The target was an anti-sigma factor antagonist from Chloroflexota.

Target sequence: MEIKTKQLKRVDIIELYGRVDSNSAAQLEEAFKAITSEKRFRIVVDMEHLEYISSRGLRALITALKETRRWNRGDVRLCCIPQRIKLDVFDLTGLTPLFKIYSSSVEAVGSF

Starting minibinder: MSEFERRLRRAKRRLLREVRRAKREGERSDDLFDSLDAYNALLAEGEGSPEAEEVARETREEAREINEEN

A model of the two together, with the target as the first chain:
């Protein structure tokens, strides 16, 4: 699993590559904390190359969603979710409506 | 029914029970996420098989119905 981050002027992008399993979910948590510790709360998670996400990875997303939304400071928005992950993880658990989801990183970034 | 399909359908039943509980209670517990992990691990073992694809389709539809209930 690989995580790449890009800091834009108003938005940060986290790009996920491969499998976010129980061990690598901590890296995702740390990526979110690094961003919010700098008082930046507009985050796009690009899932185009995501192959798998464990429940611990999902919890990292939910925690970040709640943290960024405190005091109306921002949001975590998703883009490029592979169809299988959307159907078998997000839709199944009822998580889909919690997030704003876009078909491209450009649209997700522009939504802020 | 194959042993694999029997295991997958048992994991599906547990998962849907936890989805229904989460909808009823308005919160998503560790039990939901544990059942999801177990279900998806089995689904991945059978990736590409007609049996796994059928169970996945059924599970998606049943979960959608639960999550859309009033």
């Amino acid at each position: 699993m690989e995580i790449k981050t890009k800091q834009l002027k108003r938005v940060d992008i986290i790009e996920l590559y491969g499998r976010v399993d129980s061990n690598s979910a901590a890296q995702l948590e740390e990526a979110f904390k690094a961003i919010t510790s700098e008082k930046r709360f507009r985050i796009v998670v690009d899932m185009e190359h995501l192959e798998y996400i464990s429940s611990r990875g999902l919890r990292a997303l939910i925690t970040a969603l709640k943290e960024t939304r405190r005091w109306n400071r921002g949001d975590v928005r998703l883009c490029c979710i592979p169809q299988r992950i959307k159907l078998d993880v997000f839709d199944l658990t009822g998580l889909t409506p919690l997030f704003k989801i876009y078909s491209s990183s450009v649209e997700a970034v522009g939504s802020f | 029914m194959s042993e694999f399909e029997r295991r997958l359908r048992r994991a599906k039943r547990r998962l849907l029970r936890e989805v229904r509980r989460a909808k009823r209670e308005g919160e998503r517990s560790d039990d939901l996420f544990d059942s999801l992990d177990a279900y998806n691990a089995l689904l991945a073992e059978g990736e590409g098989s007609p049996e796994a694809e059928e169970v996945a389709r059924e599970t998606r539809e049943e979960a959608r119905e639960i999550n859309e209930e009033n």

Every structure and effect described here was computed, not measured.

The first step changed the binder's V to E at position 19 and T to A at position 59, and this variant was predicted to associate less readily than the start. In helix 1, V19 had grazed target L92, whereas E19 lay against target T93. In helix 3, A59 gave up most of the threonine's packing on target L92, and binder N67 lost its hydrogen bond to that leucine's backbone. Either the new charge or the lost packing could have been responsible, and the start remained the working design.

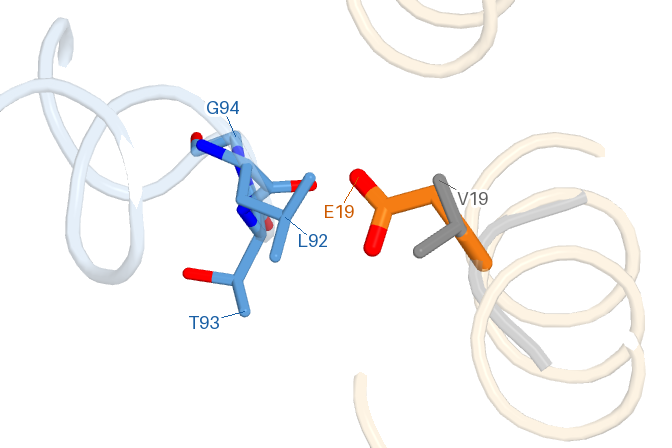
V to E at position 19, with the old side chain gray, the new one orange, and target L92, T93 and G94 blue. Here and below, any dashes link polar atoms that lie close in one sampled model; the discussion ignores those that don't recur across predictions.

Here's my read on D to K at position 30 with A to I at position 63: a large predicted loss in affinity. D30 in helix 2 had formed a salt bridge with target R59, and A63 in helix 3 had rested on target L92. Charge repulsion and crowding were both plausible, but the variant gave no reliable bound structure to check.

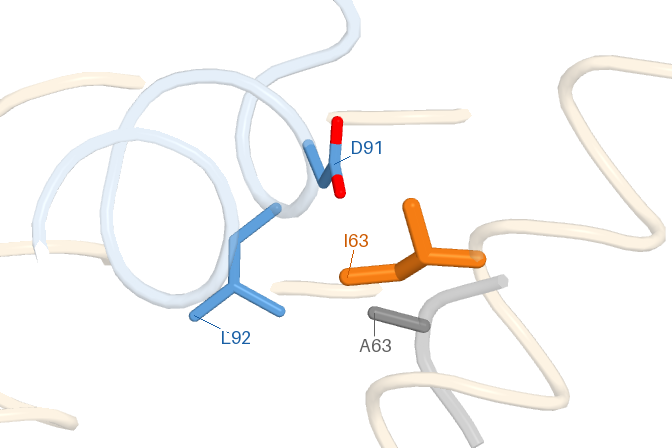
A to I at position 63, near target D91 and L92.

The next mutant carried L to F at position 43; predicted binding was preserved. This helix 2 residue went from brushing target D88 to brushing target R84. The ring found little to hold, and leucine stayed.

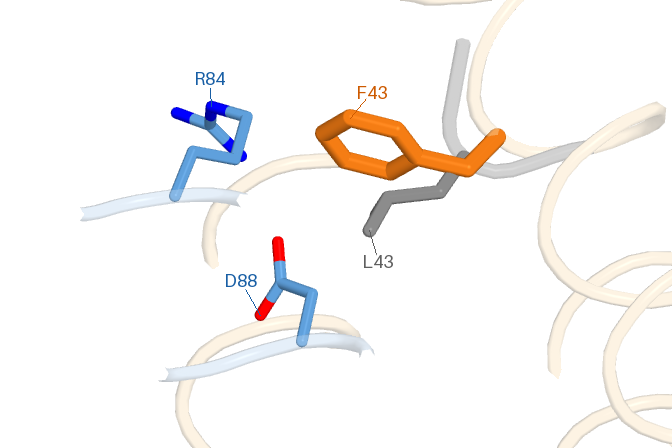
L to F at position 43, with target R84 and D88.

In silico, R to S at position 28 left affinity about the same. The loop arginine had hydrogen-bonded to the backbone of target T93 and G94 and leaned on target L95. Serine hardly reached that leucine, but binder F33 now packed against it, perhaps compensating. The mutation was not kept.

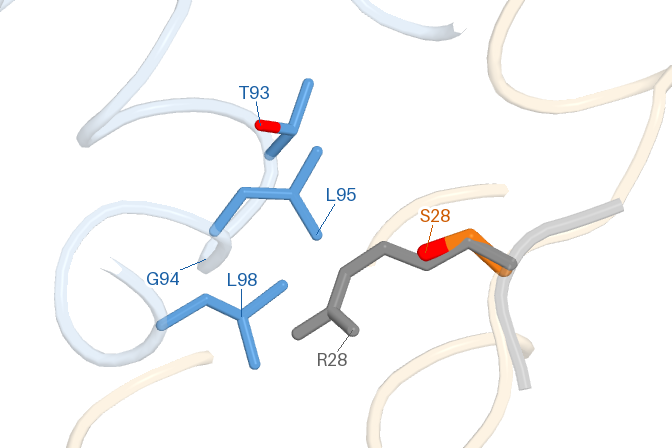
R to S at position 28, with target T93, G94, L95 and L98.

When introduced together, V to M at position 19 and L to S at position 32 had no real effect on predicted binding. Methionine made fuller contact with target L92, while serine in helix 2 lost a faint touch on target T93. Binder R28 shifted from target G94 and L95 toward T93, and binder F33 came off target L58. The gains and losses may have cancelled, and neither mutation was retained.

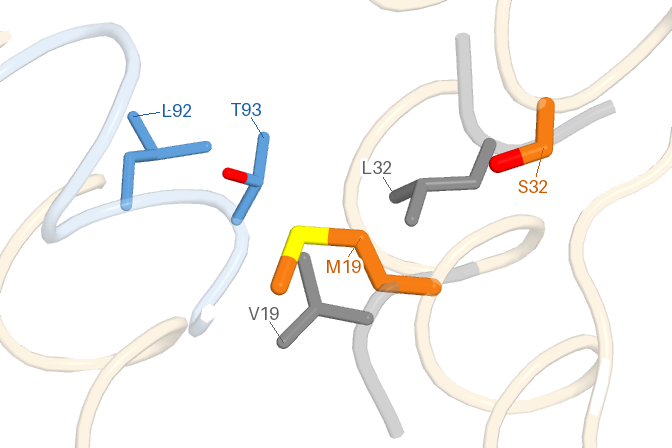
V to M at position 19 and L to S at position 32, with target L92 and T93.

F to I at position 33, compared with the working design, produced far looser modelled binding. The helix 2 phenylalanine had spanned target S55, L58 and R59. Isoleucine missed L58, and binder R28 lost its bond to target G94. Both contacts had also vanished harmlessly in the previous step, so they did not explain the size of the drop. The broad, flat ring itself may have mattered.

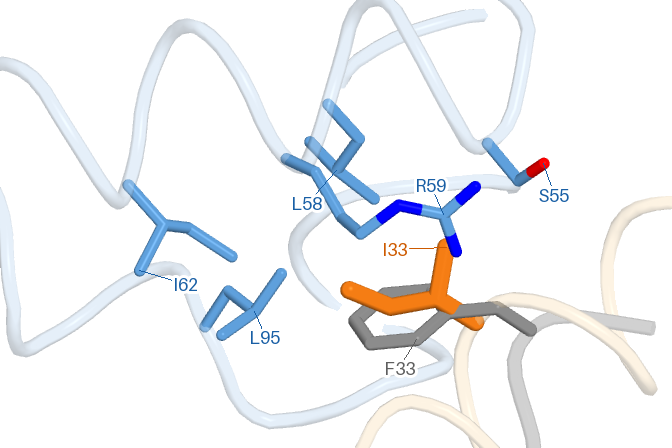
F to I at position 33, with target S55, L58 and R59.

The variant with N to H at position 40 and R to W at position 60 was predicted to associate less readily. In helix 2, N40 had skimmed target D88 and V89, and histidine gained a hydrogen bond to the D88 backbone. In helix 3, tryptophan kept the arginine's packing on target L87 but could not replace its salt bridge to target D88. Binder D37 also lost its bond to the backbone of target S55, so the polar losses may have outweighed the gain.

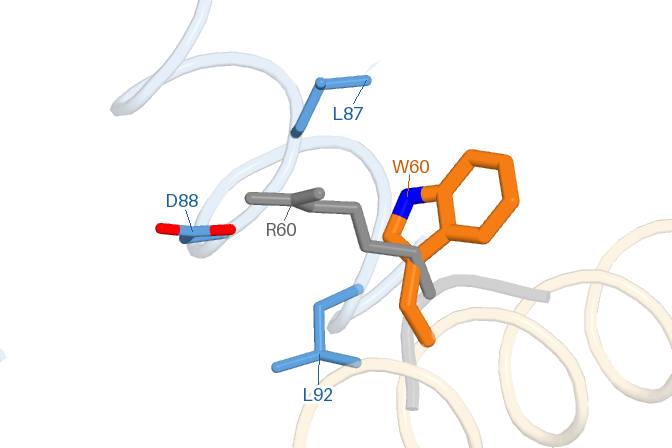
R to W at position 60, with target L87, D88 and L92.

My read on V to Y at position 19 was a large loss in computed affinity. Valine had only just reached target L92, and the tyrosine variant could not be placed with confidence. Since flexible methionine had been tolerated here, a rigid ring may have been too hard to accommodate.

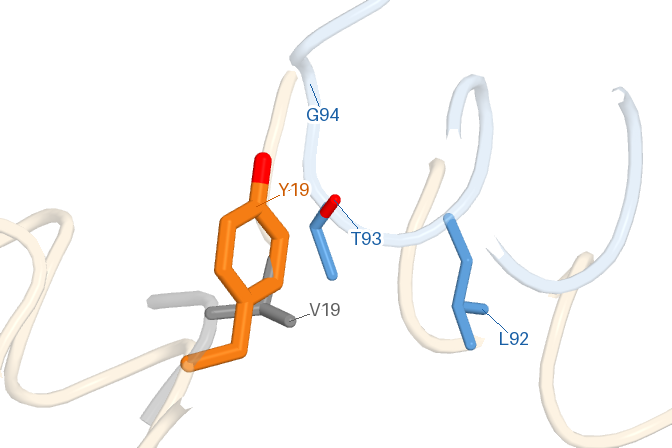
V to Y at position 19, near target L92, T93 and G94.

Another mutant carried L to V at position 15; predicted binding was enhanced. Both side chains made only glancing contact with target L92, but binder V19, one turn along helix 1, now packed against it. The smaller residue possibly let the helix settle closer. This became the working design.

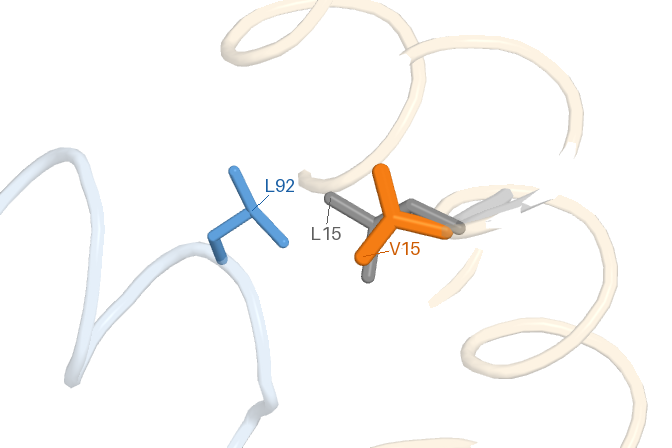
L to V at position 15, beside target L92.

In silico, N to Q at position 40 with A to I at position 44 raised affinity. In the working design, N40 had bonded to the backbone of target D88. The longer glutamine bonded instead to the backbone of target I53 and packed against target Y52 and V89. One turn along helix 2, isoleucine also met target Y52, where alanine had made no lasting contact. Covering that tyrosine probably helped, though neither mutation was tested alone. Both joined V15 in the working design.

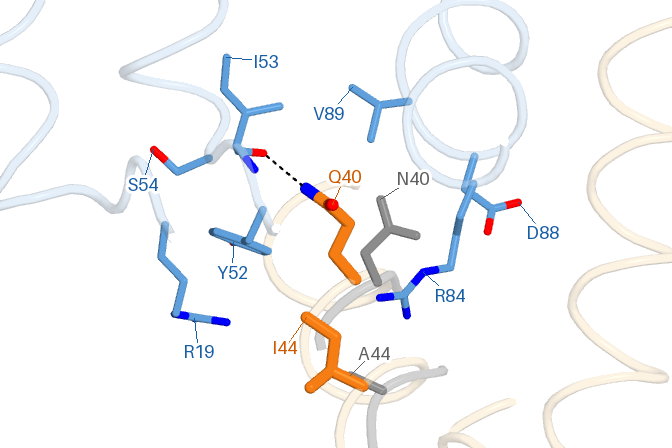
N to Q at position 40 and A to I at position 44, with target Y52, I53, D88 and V89.

When introduced into this binder, D to T at position 37 and A to S at position 63 severely impaired predicted binding. D37 in helix 2 had hydrogen-bonded to both the backbone and side chain of target S55, while threonine only grazed target Y52 and S55. S63 still sat on target L92, and new packing by binder L32 and T59 did not compensate. A carboxylate suits the start of a helix, where target S55 lies, so I suspected the lost aspartate.

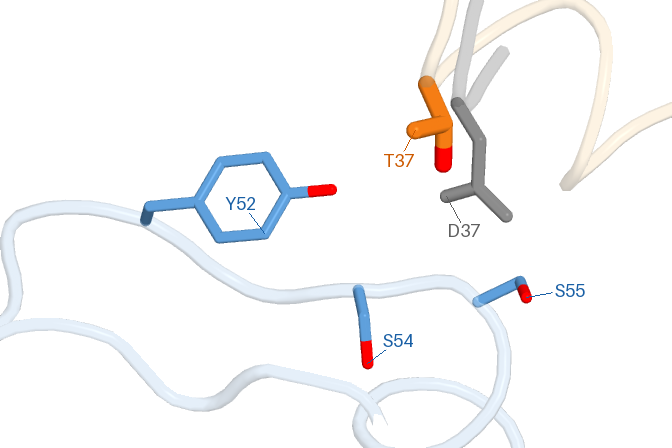
D to T at position 37, with target Y52, S54 and S55.

L to H at position 43 with A to I at position 63 gave looser modelled binding than the working design. L43 had come to rest against target D88, and histidine lost that contact. I63 still met target L92, but binder N67 lost its bonds to the backbone of target D91 and L92. The extra bulk may have propped the end of helix 3 away.

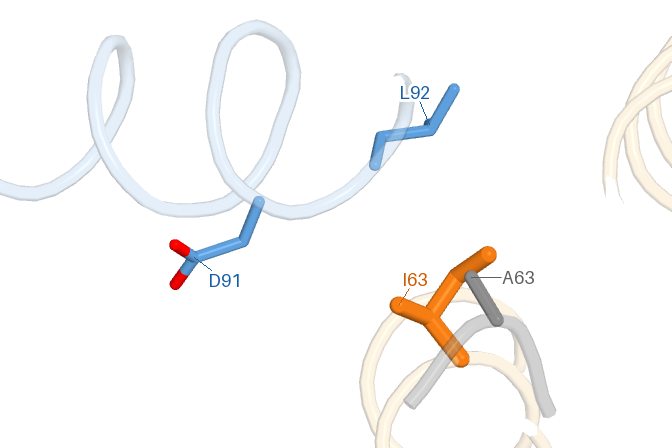
A to I at position 63, with target D91 and L92.

With R to A at position 28 and L to I at position 36, the binder was expected to associate less readily. Alanine lost the arginine's hold on target T93, G94 and L95. I36 in helix 2 kept the contact with target T93, and binder V15 and T59 gained packing on target L92. Serine had been tolerated at position 28 in an earlier background, so the branched isoleucine was also a suspect.

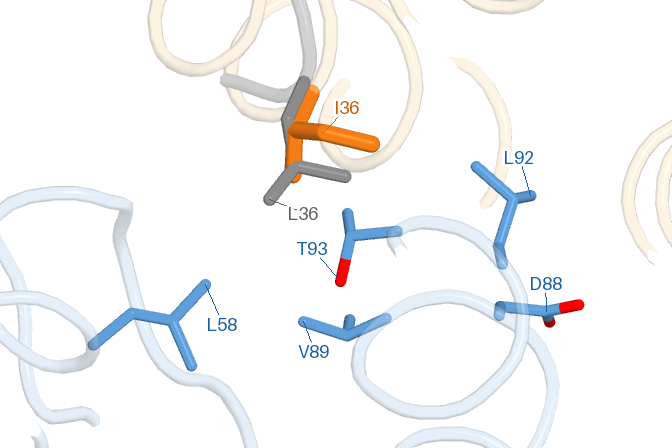
L to I at position 36, with target L58, V89, L92 and T93.

Here's my read on V to F at position 15: a steep predicted fall in affinity. The ring pressed on target L92 and T93, where valine had scarcely touched L92. However, binder Y39 lost its own packing on that leucine, and binder Q40 left target Y52 and I53 for the D88 backbone. Bulk here seemed to disrupt better contacts nearby, consistent with valine having beaten leucine.

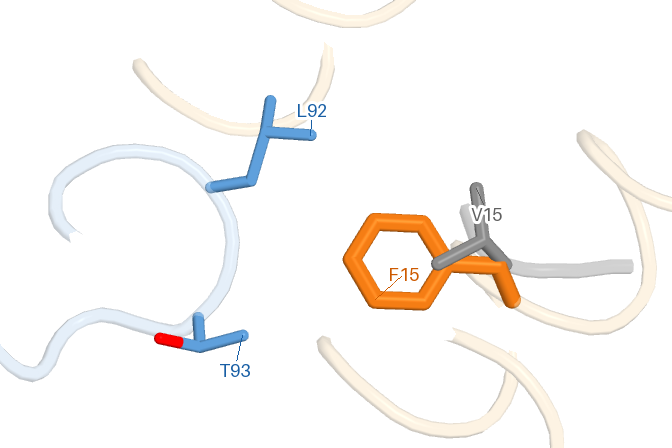
V to F at position 15, with target L92 and T93.

The next mutant combined D to V at position 37 and N to I at position 67; predicted binding was greatly diminished. Neither hydrophobic side chain could supply the hydrogen bonds that D37 had made to target S55, or that N67 had made from helix 3 to the backbone of target D91 and L92. No trustworthy complex emerged, so that explanation remained an inference.

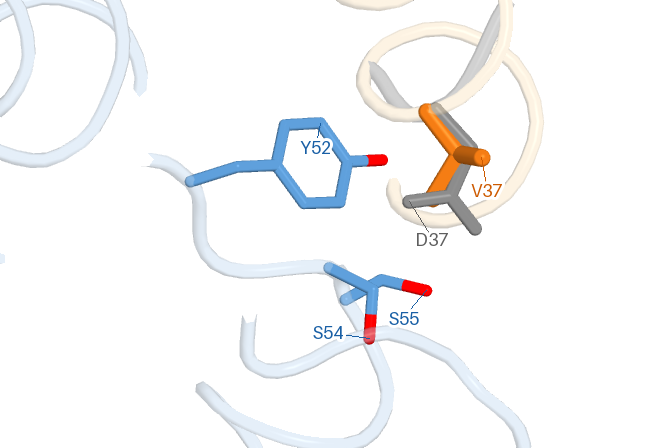
D to V at position 37, laid onto the earlier design's pose, with target Y52, S54 and S55.

In silico, R to F at position 28 with F to L at position 33 lowered affinity. F28 traded the arginine's hydrogen bonds for packing against target G94, L95 and L98. L33 held target S55 and R59 but missed L58, as isoleucine had. That again suggested a preference for the ring at position 33, although the loop mutation could have contributed.

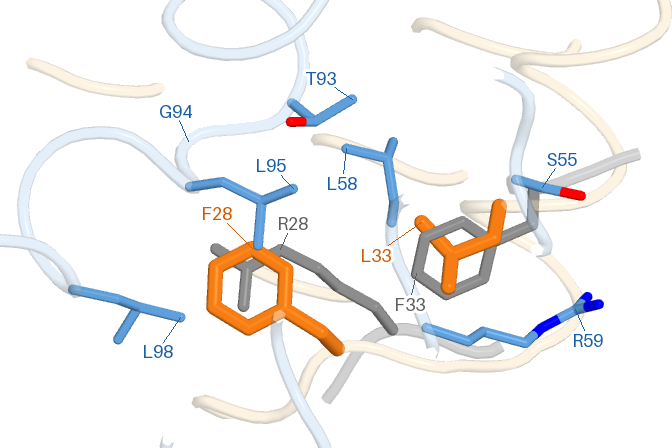
R to F at position 28 and F to L at position 33, with target S55, L58, R59, G94, L95 and L98.

Introducing Q to M at position 40 and L to K at position 43 impaired computed binding. Methionine lay against target D88, abandoning the glutamine's contacts with target Y52, I53 and V89. Lysine kept the leucine's packing on target D88 and added a salt bridge, while binder Y39 came off target L92. The new charge pair apparently could not repay those losses.

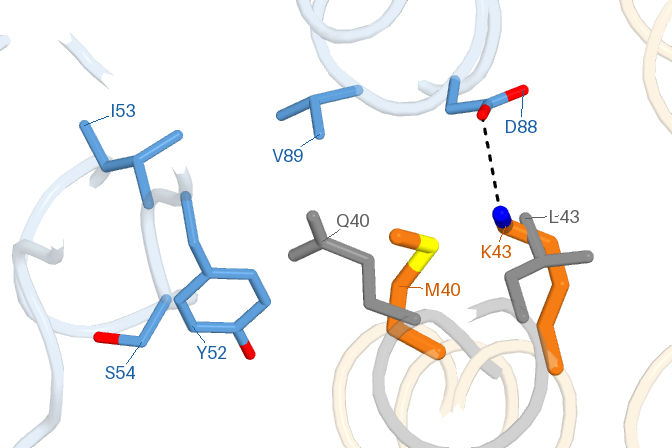
Q to M at position 40 and L to K at position 43, with target Y52, I53, D88 and V89.

L to Y at position 36 with Q to N at position 40, compared with the working design, produced looser predicted binding. Tyrosine kept the leucine's contact with target T93, added target S54, S55, L58 and V89, and bonded to the backbone of target I53. The shorter asparagine held target Y52 but lost I53 and V89. The contacts did not clearly explain the result, though glutamine's reach may have been missed.

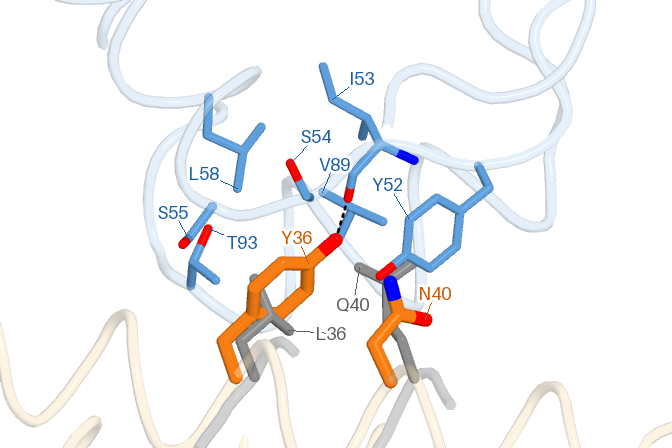
L to Y at position 36 and Q to N at position 40, with target Y52, I53, S55, V89 and T93.

The best design overall carried L to V at position 15, N to Q at position 40 and A to I at position 44. It was predicted to bind far better than the start, with a confidently modelled interface.

Final sequence: MSEFERRLRRAKRRVLREVRRAKREGERSDDLFDSLDAYQALLIEGEGSPEAEEVARETREEAREINEEN

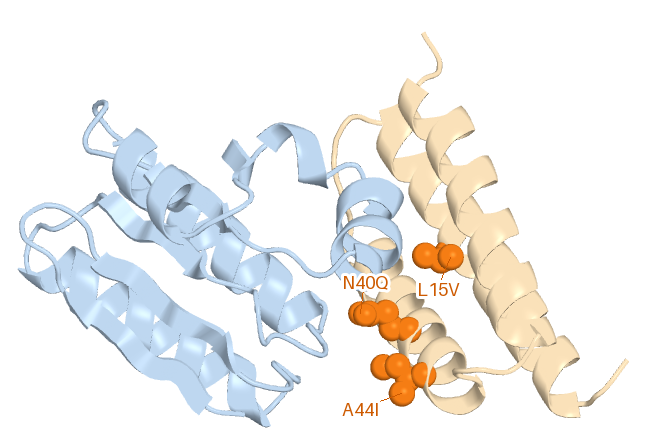
The final complex, with the target pale blue, the binder pale orange and the mutated side chains as orange spheres.

For this target, the predictions favored an interface built on binder helix 2: aromatic F33 across target S55, L58 and R59, a carboxylate at position 37 for target S55, and the long amide of Q40 with hydrophobic I44 around target Y52. They also favored small side chains at binder positions 15 and 63 beside target L92, with Y39 packing on that leucine and N67 bonding to its backbone. Binder L36 covered target T93, and binder D30, E47 and R60 paired with target R59, R84 and D88, respectively, though none of these was tested alone. Binder positions 28 and 43 tolerated some change.

The predictions argued against aromatic rings at binder positions 15 and 19, aliphatic replacements for F33, and, on the evidence of paired mutations, giving up the hydrogen bonds of D37, Q40 or N67. Extra contacts from a larger side chain generally did not pay when established ones were lost.